Engineer: The target is a bacterial Dabb family protein, possibly one domain of a longer chain. Target sequence: MFIHNVYFWLAIGLDNEAIVAFEEGLESLCQSPPVKSGYYGTPADTHRDVVVNNYSYGMVLIFDDKAGQDAYQVGEVHQCFVAQHMSKWERVVVYDIQTQ
The binder is an antibody Fv, numbered straight along each chain. Starting HC and LC: VH: QVQLTESGPGLVAPSQSLSITCTVSGFDLADYDFHWVRQPPGKGLEWLVVILFFDMKFYNSALKSRLSISKDNSKSQVFLKMNSLQTDDTAMYYCARERRKDYWGQGTTLTVSS VL: DIELTQSPATLSVTPGDSVSLSCRASQSISNVLHWYQQKSHESPRLLIKYATYLESGIPSRFSGSGSGTDFTLSINSVETEDFGMYFCQQTSIAPWTFGGGTKLEIK

The two are predicted to dock like this:
Amino acid sequence: MFIHNVYFWLAIGLDNEAIVAFEEGLESLCQSPPVKSGYYGTPADTHRDVVVNNYSYGMVLIFDDKAGQDAYQVGEVHQCFVAQHMSKWERVVVYDIQTQ
Amino acid sequence: QVQLTESGPGLVAPSQSLSITCTVSGFDLADYDFHWVRQPPGKGLEWLVVILFFDMKFYNSALKSRLSISKDNSKSQVFLKMNSLQTDDTAMYYCARERRKDYWGQGTTLTVSS
Amino acid sequence: DIELTQSPATLSVTPGDSVSLSCRASQSISNVLHWYQQKSHESPRLLIKYATYLESGIPSRFSGSGSGTDFTLSINSVETEDFGMYFCQQTSIAPWTFGGGTKLEIK
């Protein structure tokens, strides 16, 4: 499997309408082909020193393989998401996992 | 100490192609998004194109067929290319860095004339 | 593409006056609108981001309001250094767009 992990730090100053639209965008990504399974949420209430919990949203997209991830990256849903929301984040961190 | 500096040919004949370079310093180019914006003499600002830190690009709809943007992280440079120049492409051309702080270059003038 | 309409095109004032500049979007852009100042022979300078958030180093006499389609930049007690062009920009959806600008000039 190929697992695409994305963490967003949103800009200070976004209004509720802008944030709701961002969440709807994440939902659309999670539901988009060729995503096998997708999940998004906010930081869990965990506080050990090793835990990074200062991001705004996390998203996990699961693909059968890297070809699925490559198709997602150039796909219309992903490009529309970026076109609508790229001005809303100050930082993005990505961890891609190839399962063994 | 963040600096953006545009450089270009200054004067170009109609139907030729433009290449303008934005050279950056004081930060890692790979971490930021870059825009090109132009301003015809005595007129307003026109957004042209962005290249995101992960290399996705978005273009002005009217100019998309004539524009390209690229970058070279090792040279700390962002490039704008425009084909089929016309006299109404005469403008000041700015590069700008996005996210967290907004930094603009001083601009470089392009004149398209016979 | 989202069109931004700025009004008035020119605003003539005396230093010490308070003024408001308007920007209207052709569709809702939530609060994802920014204001720039451009003085003669200078690059644009960011004043306000996300309609109301004053950029660091910008005097408190500048303020912004609005969301959706109607936005206002206000200058309380205009100073001589404030004369120049003012542009709004939407970044709600690519392609990004600027308004046509408002010229603030001395009366």
């Amino acid at each position: 499997m190929f697992i695409h992990n994305v963490y967003f730090w949103l800009a200070i100053g976004l209004d509720n309408e802008a944030i709701v639209a961002f969440e709807e965008g994440l939902e659309s990504l999670c539901q988009s082909p060729p995503v096998k399974s997708g999940y998004y949420g906010t930081p869990a209430d965990t506080h050990r020193d090793v835990v990074v919990n200062n991001y705004s949203y996390g998203m996990v997209l699961i693909f059968d393989d890297k070809a699925g991830q490559d198709a997602y990256q150039v796909g219309e849903v992903h490009q529309c998401f970026v076109a609508q929301h790229m001005s809303k984040w100050e930082r993005v961190v990505v961890y891609d996992i190839q399962t063994q | 100490q963040v600096q953006l500096t545009e450089s270009g040919p200054g004067l170009v004949a109609p139907s030729q192609s433009l290449s303008i370079t934005c050279t950056v310093s004081g930060f890692d180019l790979a971490d930021y998004d870059f825009h090109w914006v132009r301003q015809p003499p005595g007129k307003g600002l026109e957004w042209l194109v962005v290249i995101l830190f992960f290399d996705m690009k978005f273009y002005n709809s009217a100019l998309k067929s004539r524009l390209s943007i690229s970058k070279d992280n090792s040279k700390s440079q962002v490039f704008l290319k425009m084909n089929s120049l016309q006299t109404d492409d005469t403008a000041m051309y700015y590069c700008a860095r996005e996210r967290r702080k907004d930094y603009w270059g001083q601009g470089t003038t392009l004149t398209v004339s016979s | 593409d989202i069109e931004l309409t700025q009004s008035p095109a020119t605003l003539s004032v005396t230093p010490g006056d308070s003024v408001s500049l308007s920007c209207r979007a052709s569709q809702s852009i939530s609060n994802v609108l920014h204001w720039y100042q451009q003085k003669s022979h200078e690059s644009p300078r960011l004043l306000i981001k996300y309609a109301t958030y004053l950029e660091s180093g910008i005097p408190s006499r500048f303020s912004g309001s609005g969301s959706g389609t109607d936005f206002t930049l206000s200058i309380n007690s205009v100073e001589t250094e404030d004369f120049g062009m003012y542009f709004c920009q939407q970044t709600s959806i690519a392609p990004w767009t600027f308004g046509g600008g408002t010229k603030l000039e001395i009366k």
How does it sit?

Analyst: Every structure here, and every stated effect on binding, comes from a prediction model, not a laboratory test. In the starting model, CDR-H2 forms a greasy patch: HC V50, L52, F53, F54, M56 and F58 cover the target's V82, A83, M86 and V92, with M56 also on Q79. HC R100 rests on target E90. The LC takes the other side. Its S30 touches target E17 and A18, N31 hydrogen-bonds around target G13 and D15, and Y50 packs on A11, G13 and L14 while bonding to the backbone of S87. LC T91, I93, A94 and W96 cover target A83, Q84, M86 and S87.

Engineer: First step: HC F54V, M56A and F58N in CDR-H2, with LC I93Y in CDR-L3. Do these substitutions reduce binding to the target?

Analyst: Yes, the predicted binding drops by a large margin, so the starting design remains the working design. F54, M56 and F58 originally pack around target V82. In the variant the binder adopts a different pose, with V54 on target Y57, A56 on N16 and I19, and N58 on V20. LC Y93 still reaches Q84. A likely reason is that the three HC changes remove much of the nonpolar surface that holds CDR-H2 in place, though the four substitutions can't be separated.

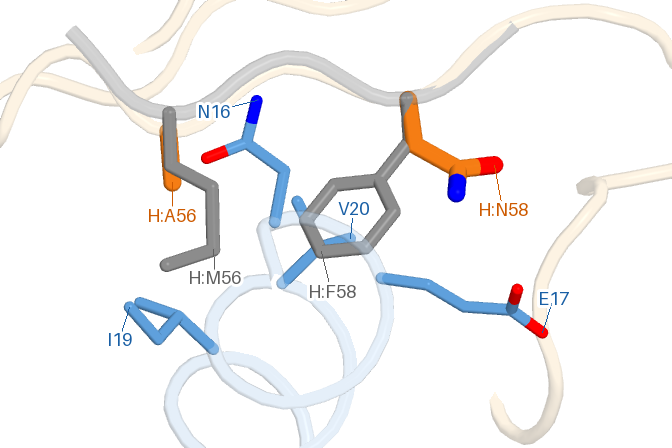
HC M56A and F58N near target N16, E17, I19 and V20, with the old side chains gray, the new ones orange and the target's residues blue; the old binder is laid onto the new pose. Throughout, dashed lines are the polar contacts of just the one model drawn; the text counts only contacts that most of the models share.

Engineer: Next, HC F53K with LC S30R, Y50F and S92V. Does binding survive intact?

Analyst: No, it is predicted to be far weaker, and the working design is unchanged. F53 packs on target V92, S30 on E17 and A18, and Y50 on the 11–14 loop. The model can't place this variant reliably, so its new contacts are unknown. One plausible cost is Y50F, which removes the hydroxyl needed for the side chain's bond to the S87 backbone, but the blame may lie elsewhere in the group.

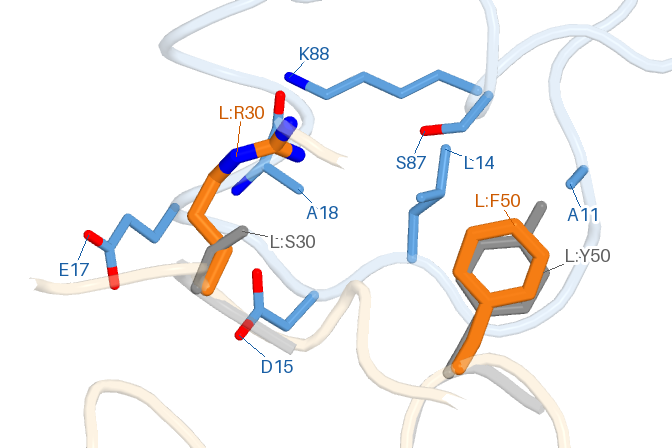
LC Y50F and S30R near target A11, L14, D15, E17, A18, S87 and K88, with the variant laid onto the earlier design's pose.

Engineer: Could you check whether HC F58Y and R99S, with LC S92A and I93F, give the target a stronger partner than the working design?

Analyst: No, a much weaker one is predicted, and nothing carries forward. F58 sits against target V82, A83 and M86, and I93 against Q84; R99 and S92 make only slight contact. With no dependable placement for the variant, the contacts don't explain the loss. F58Y does add a polar hydroxyl at a nonpolar spot, which may contribute.

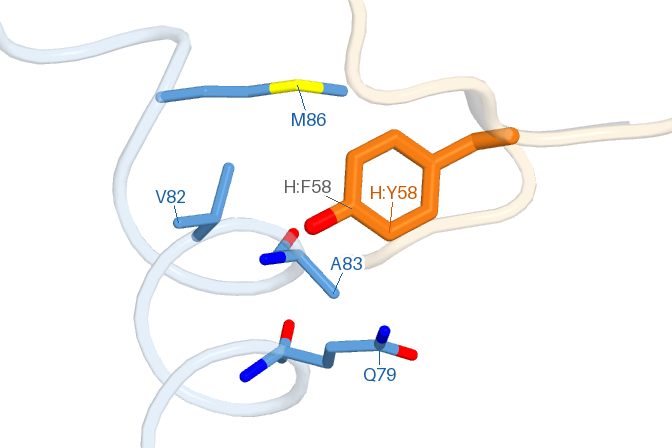
HC F58Y near target Q79, V82, A83 and M86, with the variant laid onto the earlier design's pose.

Engineer: Now HC F54Y and R100Y, with LC Y50F and S92A. Do they reduce binding?

Analyst: Yes, strongly, according to the prediction, so the working design stays put. F54 packs on target V82, R100 lies against E90, and Y50 holds the 11–14 loop and the S87 backbone. The variant has no trustworthy pose to compare. R100Y gives up a positive charge beside an acidic residue, a possible cost, but the step doesn't isolate it.

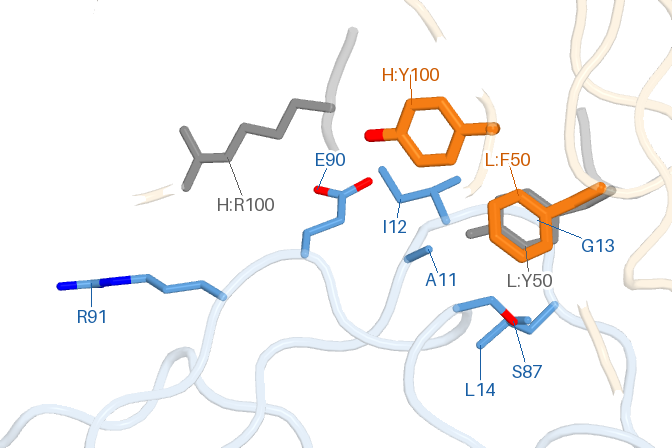
LC Y50F and HC R100Y near target A11, I12, G13, L14, S87, E90 and R91, with the variant laid onto the earlier design's pose.

Engineer: A single substitution, LC T91N in CDR-L3. Does binding survive it intact?

Analyst: No, it is predicted to weaken, though less drastically than in the earlier steps. The working design keeps T91. There, T91 bonds to target S87 through both its backbone and its side chain. N91 keeps the backbone bond and packs on S87, but loses the side-chain bond. Nearby, LC W96 no longer packs on S87, and LC Y53 moves from target I12 to G13. The larger, more polar side chain probably fits less well here.

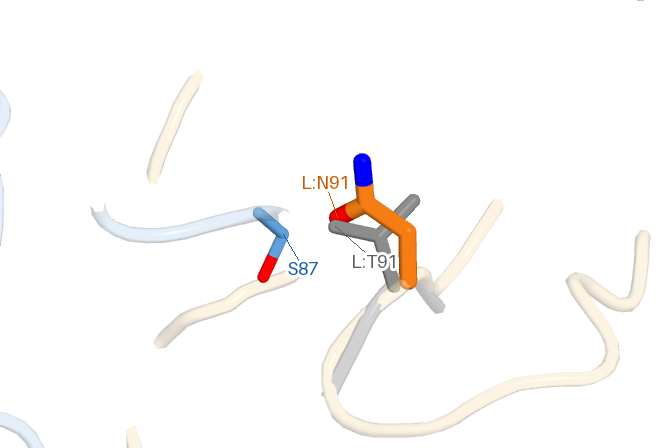
LC T91N beside target S87.

Engineer: Same position, LC T91V. Is that a stronger partner for the target?

Analyst: Yes, a stronger one is predicted, by a plain margin, and V91 enters the working design. V91 also loses the side-chain bond to target S87, keeps the backbone bond and packs on S87. HC M56 additionally reaches target H78. Since N91 and V91 both lack that side-chain bond, its loss can't be what separates them; a compact, nonpolar side chain seems to suit the spot better.

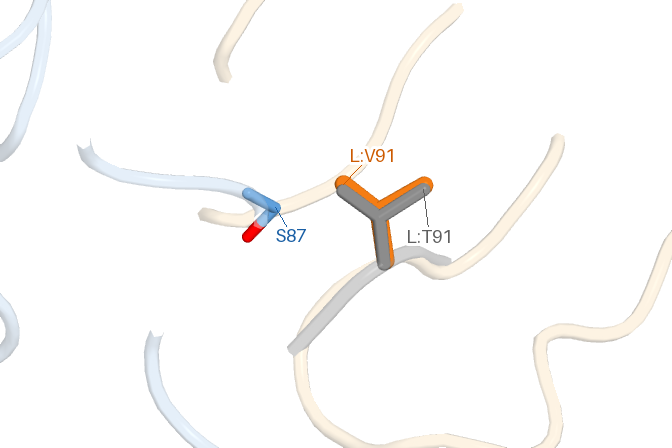
LC T91V beside target S87.

Engineer: HC F53W in CDR-H2. Does it reduce binding?

Analyst: No, predicted binding holds at about the same level, and F53 is retained. Both aromatic side chains pack on target V92, which probably explains the small effect. The larger ring brings no clear gain, and HC R99 loses its packing on target E90.

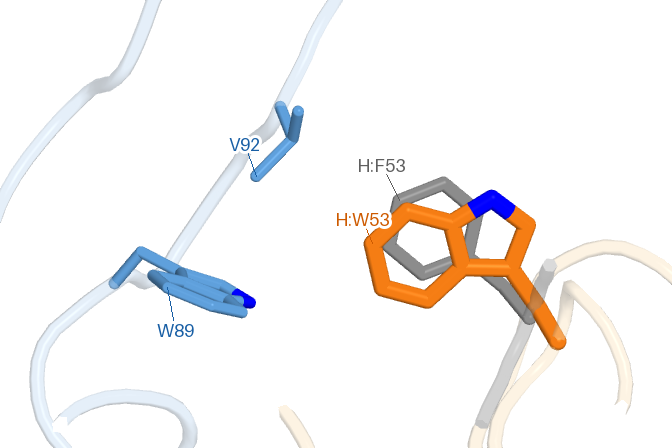
HC F53W near target W89 and V92.

Engineer: HC R99T with LC S30I, S92A and A94M. Does binding survive intact?

Analyst: No, a large loss is predicted, and the working design is unaltered. R99 packs on target E90, S30 on E17 and A18, and A94 sits against A83 with a backbone-to-backbone bond. The variant's pose is too uncertain to read. Methionine is much bulkier than alanine, so A94M may crowd that close contact, but any of the four could be responsible.

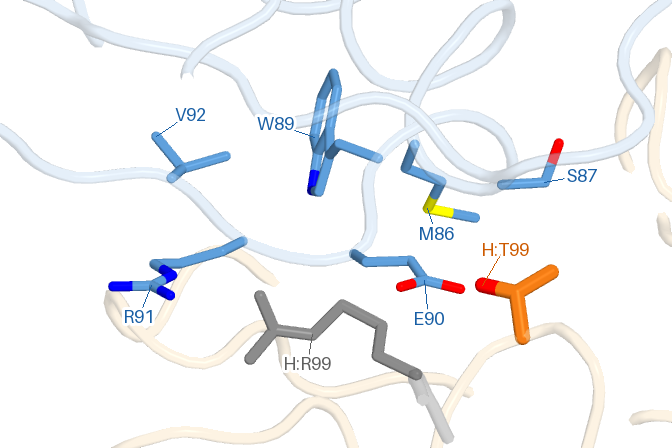
HC R99T near target M86, S87, W89, E90, R91 and V92, with the variant laid onto the earlier design's pose.

Engineer: Could you check HC L52F and R100L with LC S28A and S92A? Do they make a stronger partner?

Analyst: No, a far weaker one is predicted, so none is kept. F52 still packs on target V82 and M86, as L52 does. R100L removes a positive charge lying close to target R91, yet no net benefit appears. Around them, HC V50 and F58 lose target M86 and F53 loses V92, while HC D33 gains M86. The larger ring at 52 may disturb its CDR-H2 neighbors, though the combination leaves that open.

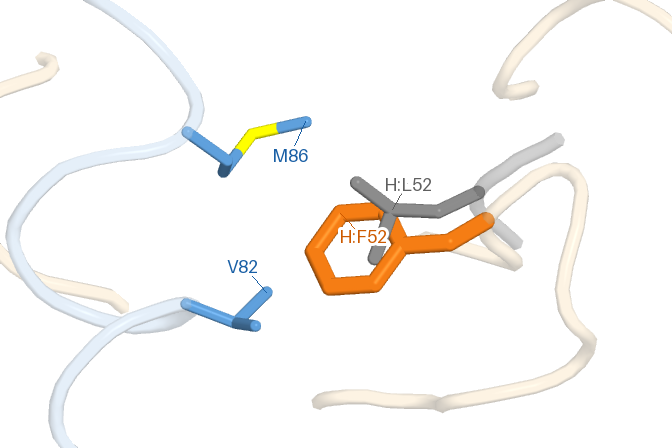
HC L52F near target V82 and M86.

Engineer: HC M56L and R100T, with LC S30D and Y50L. Do these reduce binding?

Analyst: Yes, the predicted drop is large, and the working design stands. M56 covers target H78, Q79 and V82; S30 touches E17 and A18; Y50 anchors to the loop and S87. No new contacts can be trusted. S30D places a negative charge near target E17, and Y50L loses the hydroxyl; either could hurt, but neither is tested alone.

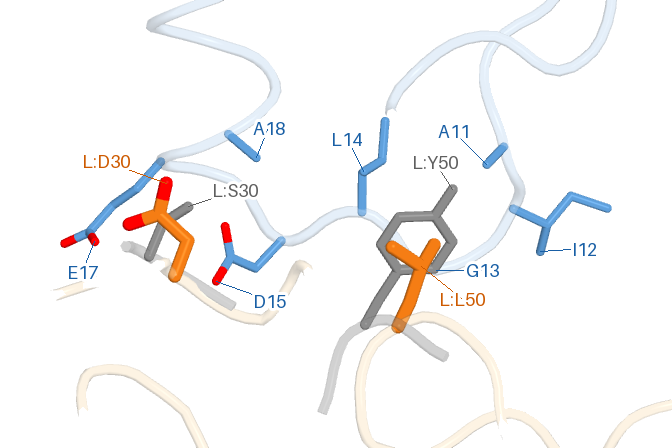
LC Y50L and S30D near target A11, I12, G13, L14, D15, E17 and A18.

Engineer: HC R99H with LC N31Y, Y50F and V91Q. Does binding survive?

Analyst: Not intact: it is predicted to be far weaker, and V91 and the rest remain. N31 bonds to the backbone of target G13 and D15 with its side chain, and to D15 with its own backbone. Tyrosine is much larger and can't simply replace that amide, a likely problem. The variant has no reliable pose, however, and three other substitutions share the result.

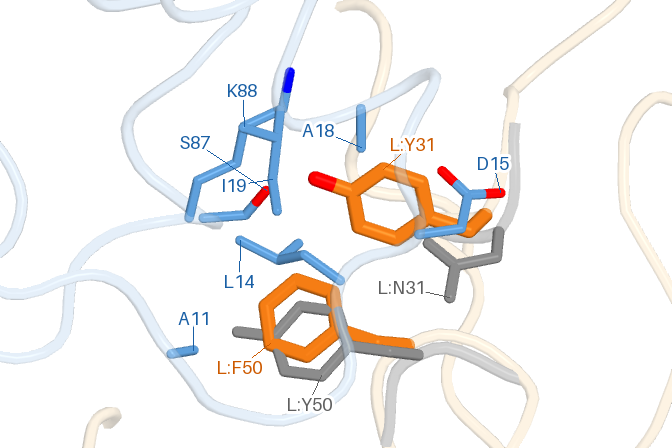
LC Y50F and N31Y near target A11, L14, D15, A18, I19, S87 and K88, with the variant laid onto the earlier design's pose.

Engineer: If you have time, could you check LC S30I alone? Is it a stronger partner?

Analyst: No, a far weaker one is predicted, and this time a single substitution accounts for it. S30 stays in the working design. It packs on target E17 and A18, whereas I30 finds no lasting contact. The pose shifts, and HC V50 and F53 lose target M86 and V92. A bulky, nonpolar side chain appears unsuited to this spot beside a charged residue.

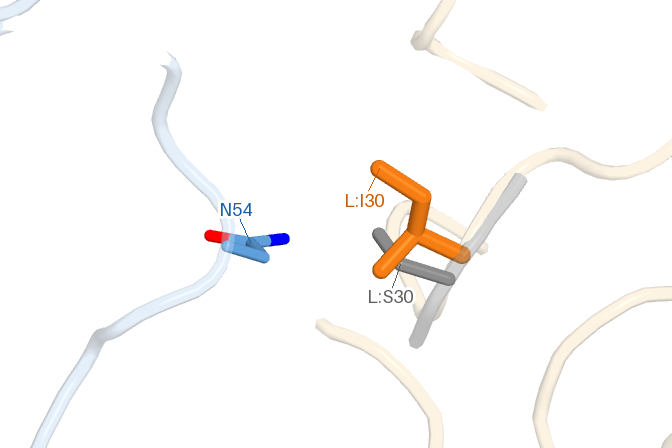
LC S30I near target N54, with the old binder laid onto the new pose.

Engineer: HC F58P and R99K, with LC S30I and Y50H. Do they reduce binding?

Analyst: Yes, by a large predicted margin, so the working design is unchanged. S30I is already costly by itself, which may account for much of this. F58P also swaps a broad aromatic side chain over target V82, A83 and M86 for a small one. With no dependable pose, R99K and Y50H can't be judged here.

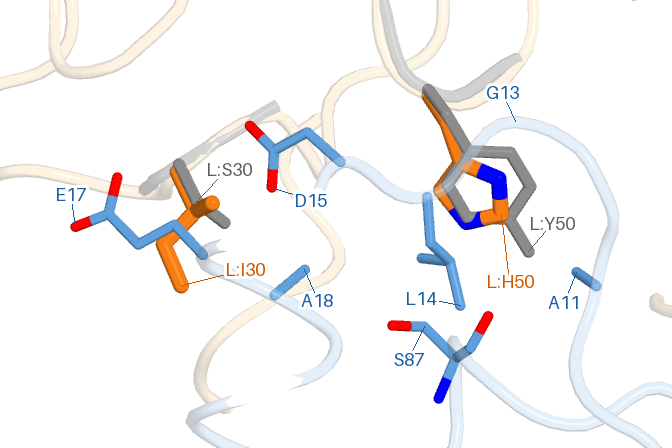
LC Y50H and S30I near target A11, G13, L14, D15, E17, A18 and S87, with the variant laid onto the earlier design's pose.

Engineer: HC R99K again, now with LC V32L, Y53T and I93L. Does binding survive intact?

Analyst: Yes, and it is predicted to improve plainly. All four substitutions join the working design. K99 keeps the positive charge by target E90, packs on W89 too, and bonds to the backbone of M86 and W89. LC L32 packs on target A18 and K88, which V32 only grazes, and L93 adds A83 to Q84. T53 gives up packing on I12. The added contacts plausibly outweigh that loss, but the credit is shared.

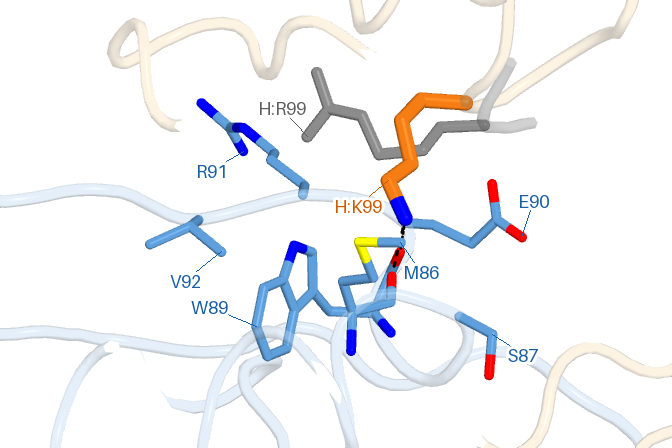
HC R99K near target M86, S87, W89, E90, R91 and V92.

Engineer: LC L93T. Does that make a stronger partner than the new working design?

Analyst: No, an equivalent one is predicted, and L93 stays. L93 packs on target A83 and Q84. T93 keeps Q84 and bonds to the backbone of A83 through its side chain. That polar contact may offset the lost packing.

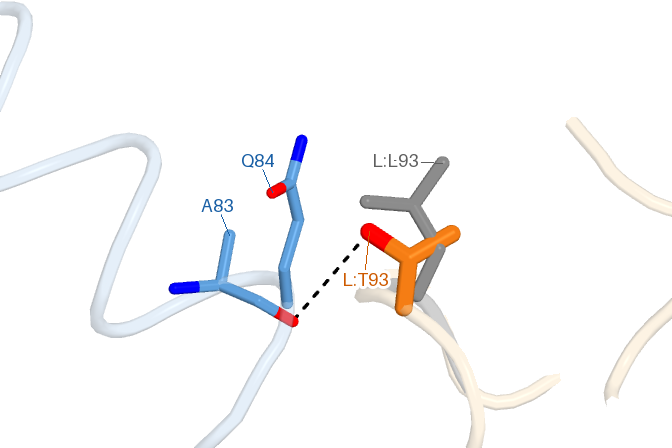
LC L93T near target A83 and Q84.

Engineer: LC S30K, N31K, L32E and K49N together. Do they reduce binding?

Analyst: Yes, the predicted loss is large, and none is adopted. E32 gains a salt bridge with target K88, but N49 loses the one K49 makes with E90. K31 still packs on D15 but loses N31's bonds to G13 and D15. HC V50 also loses M86, and HC K99 its bond to W89. The new charge pair probably can't repay those losses, though their shares are unknown.

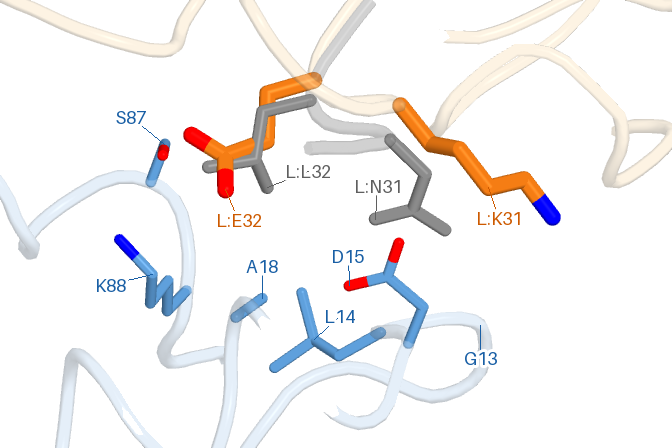
LC N31K and L32E near target G13, L14, D15, A18, S87 and K88.

Engineer: So which design finishes best, and what does this target want?

Analyst: The best is the working design with HC K99 and LC L32, T53, V91 and L93, predicted to bind far better than the start. Final HC and LC: VH: QVQLTESGPGLVAPSQSLSITCTVSGFDLADYDFHWVRQPPGKGLEWLVVILFFDMKFYNSALKSRLSISKDNSKSQVFLKMNSLQTDDTAMYYCAREKRKDYWGQGTTLTVSS VL: DIELTQSPATLSVTPGDSVSLSCRASQSISNLLHWYQQKSHESPRLLIKYATTLESGIPSRFSGSGSGTDFTLSINSVETEDFGMYFCQQVSLAPWTFGGGTKLEIK

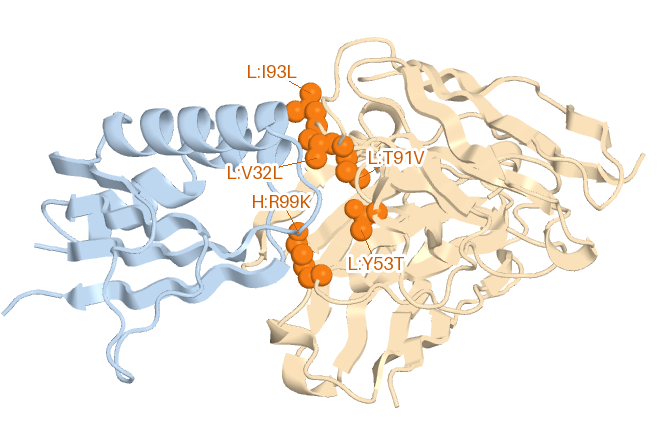
The whole final complex, with the target pale blue, the binder pale orange and the side chains that differ from the start as orange spheres.

The predictions favor a broad nonpolar CDR-H2 over target V82, A83, M86 and V92. At HC 53, phenylalanine and tryptophan serve equally. Keeping F54, M56 and F58 looks prudent, although their replacements were only tried in groups. At HC 99, lysine suits the area around W89 and E90, again with shared credit.

On the LC, position 30 favors small, uncharged serine: isoleucine fails alone, and arginine, aspartate and lysine appear only in losing groups. N31 and Y50 are best kept for their bonds to the 11–15 loop and S87, a cautious reading because no step isolates them. Position 91 favors compact, nonpolar valine over threonine, and asparagine is worse. Position 93 accepts leucine or threonine. K49 is worth keeping opposite E90. Above all, avoid stripping nonpolar surface from CDR-H2 or putting bulk at LC 30.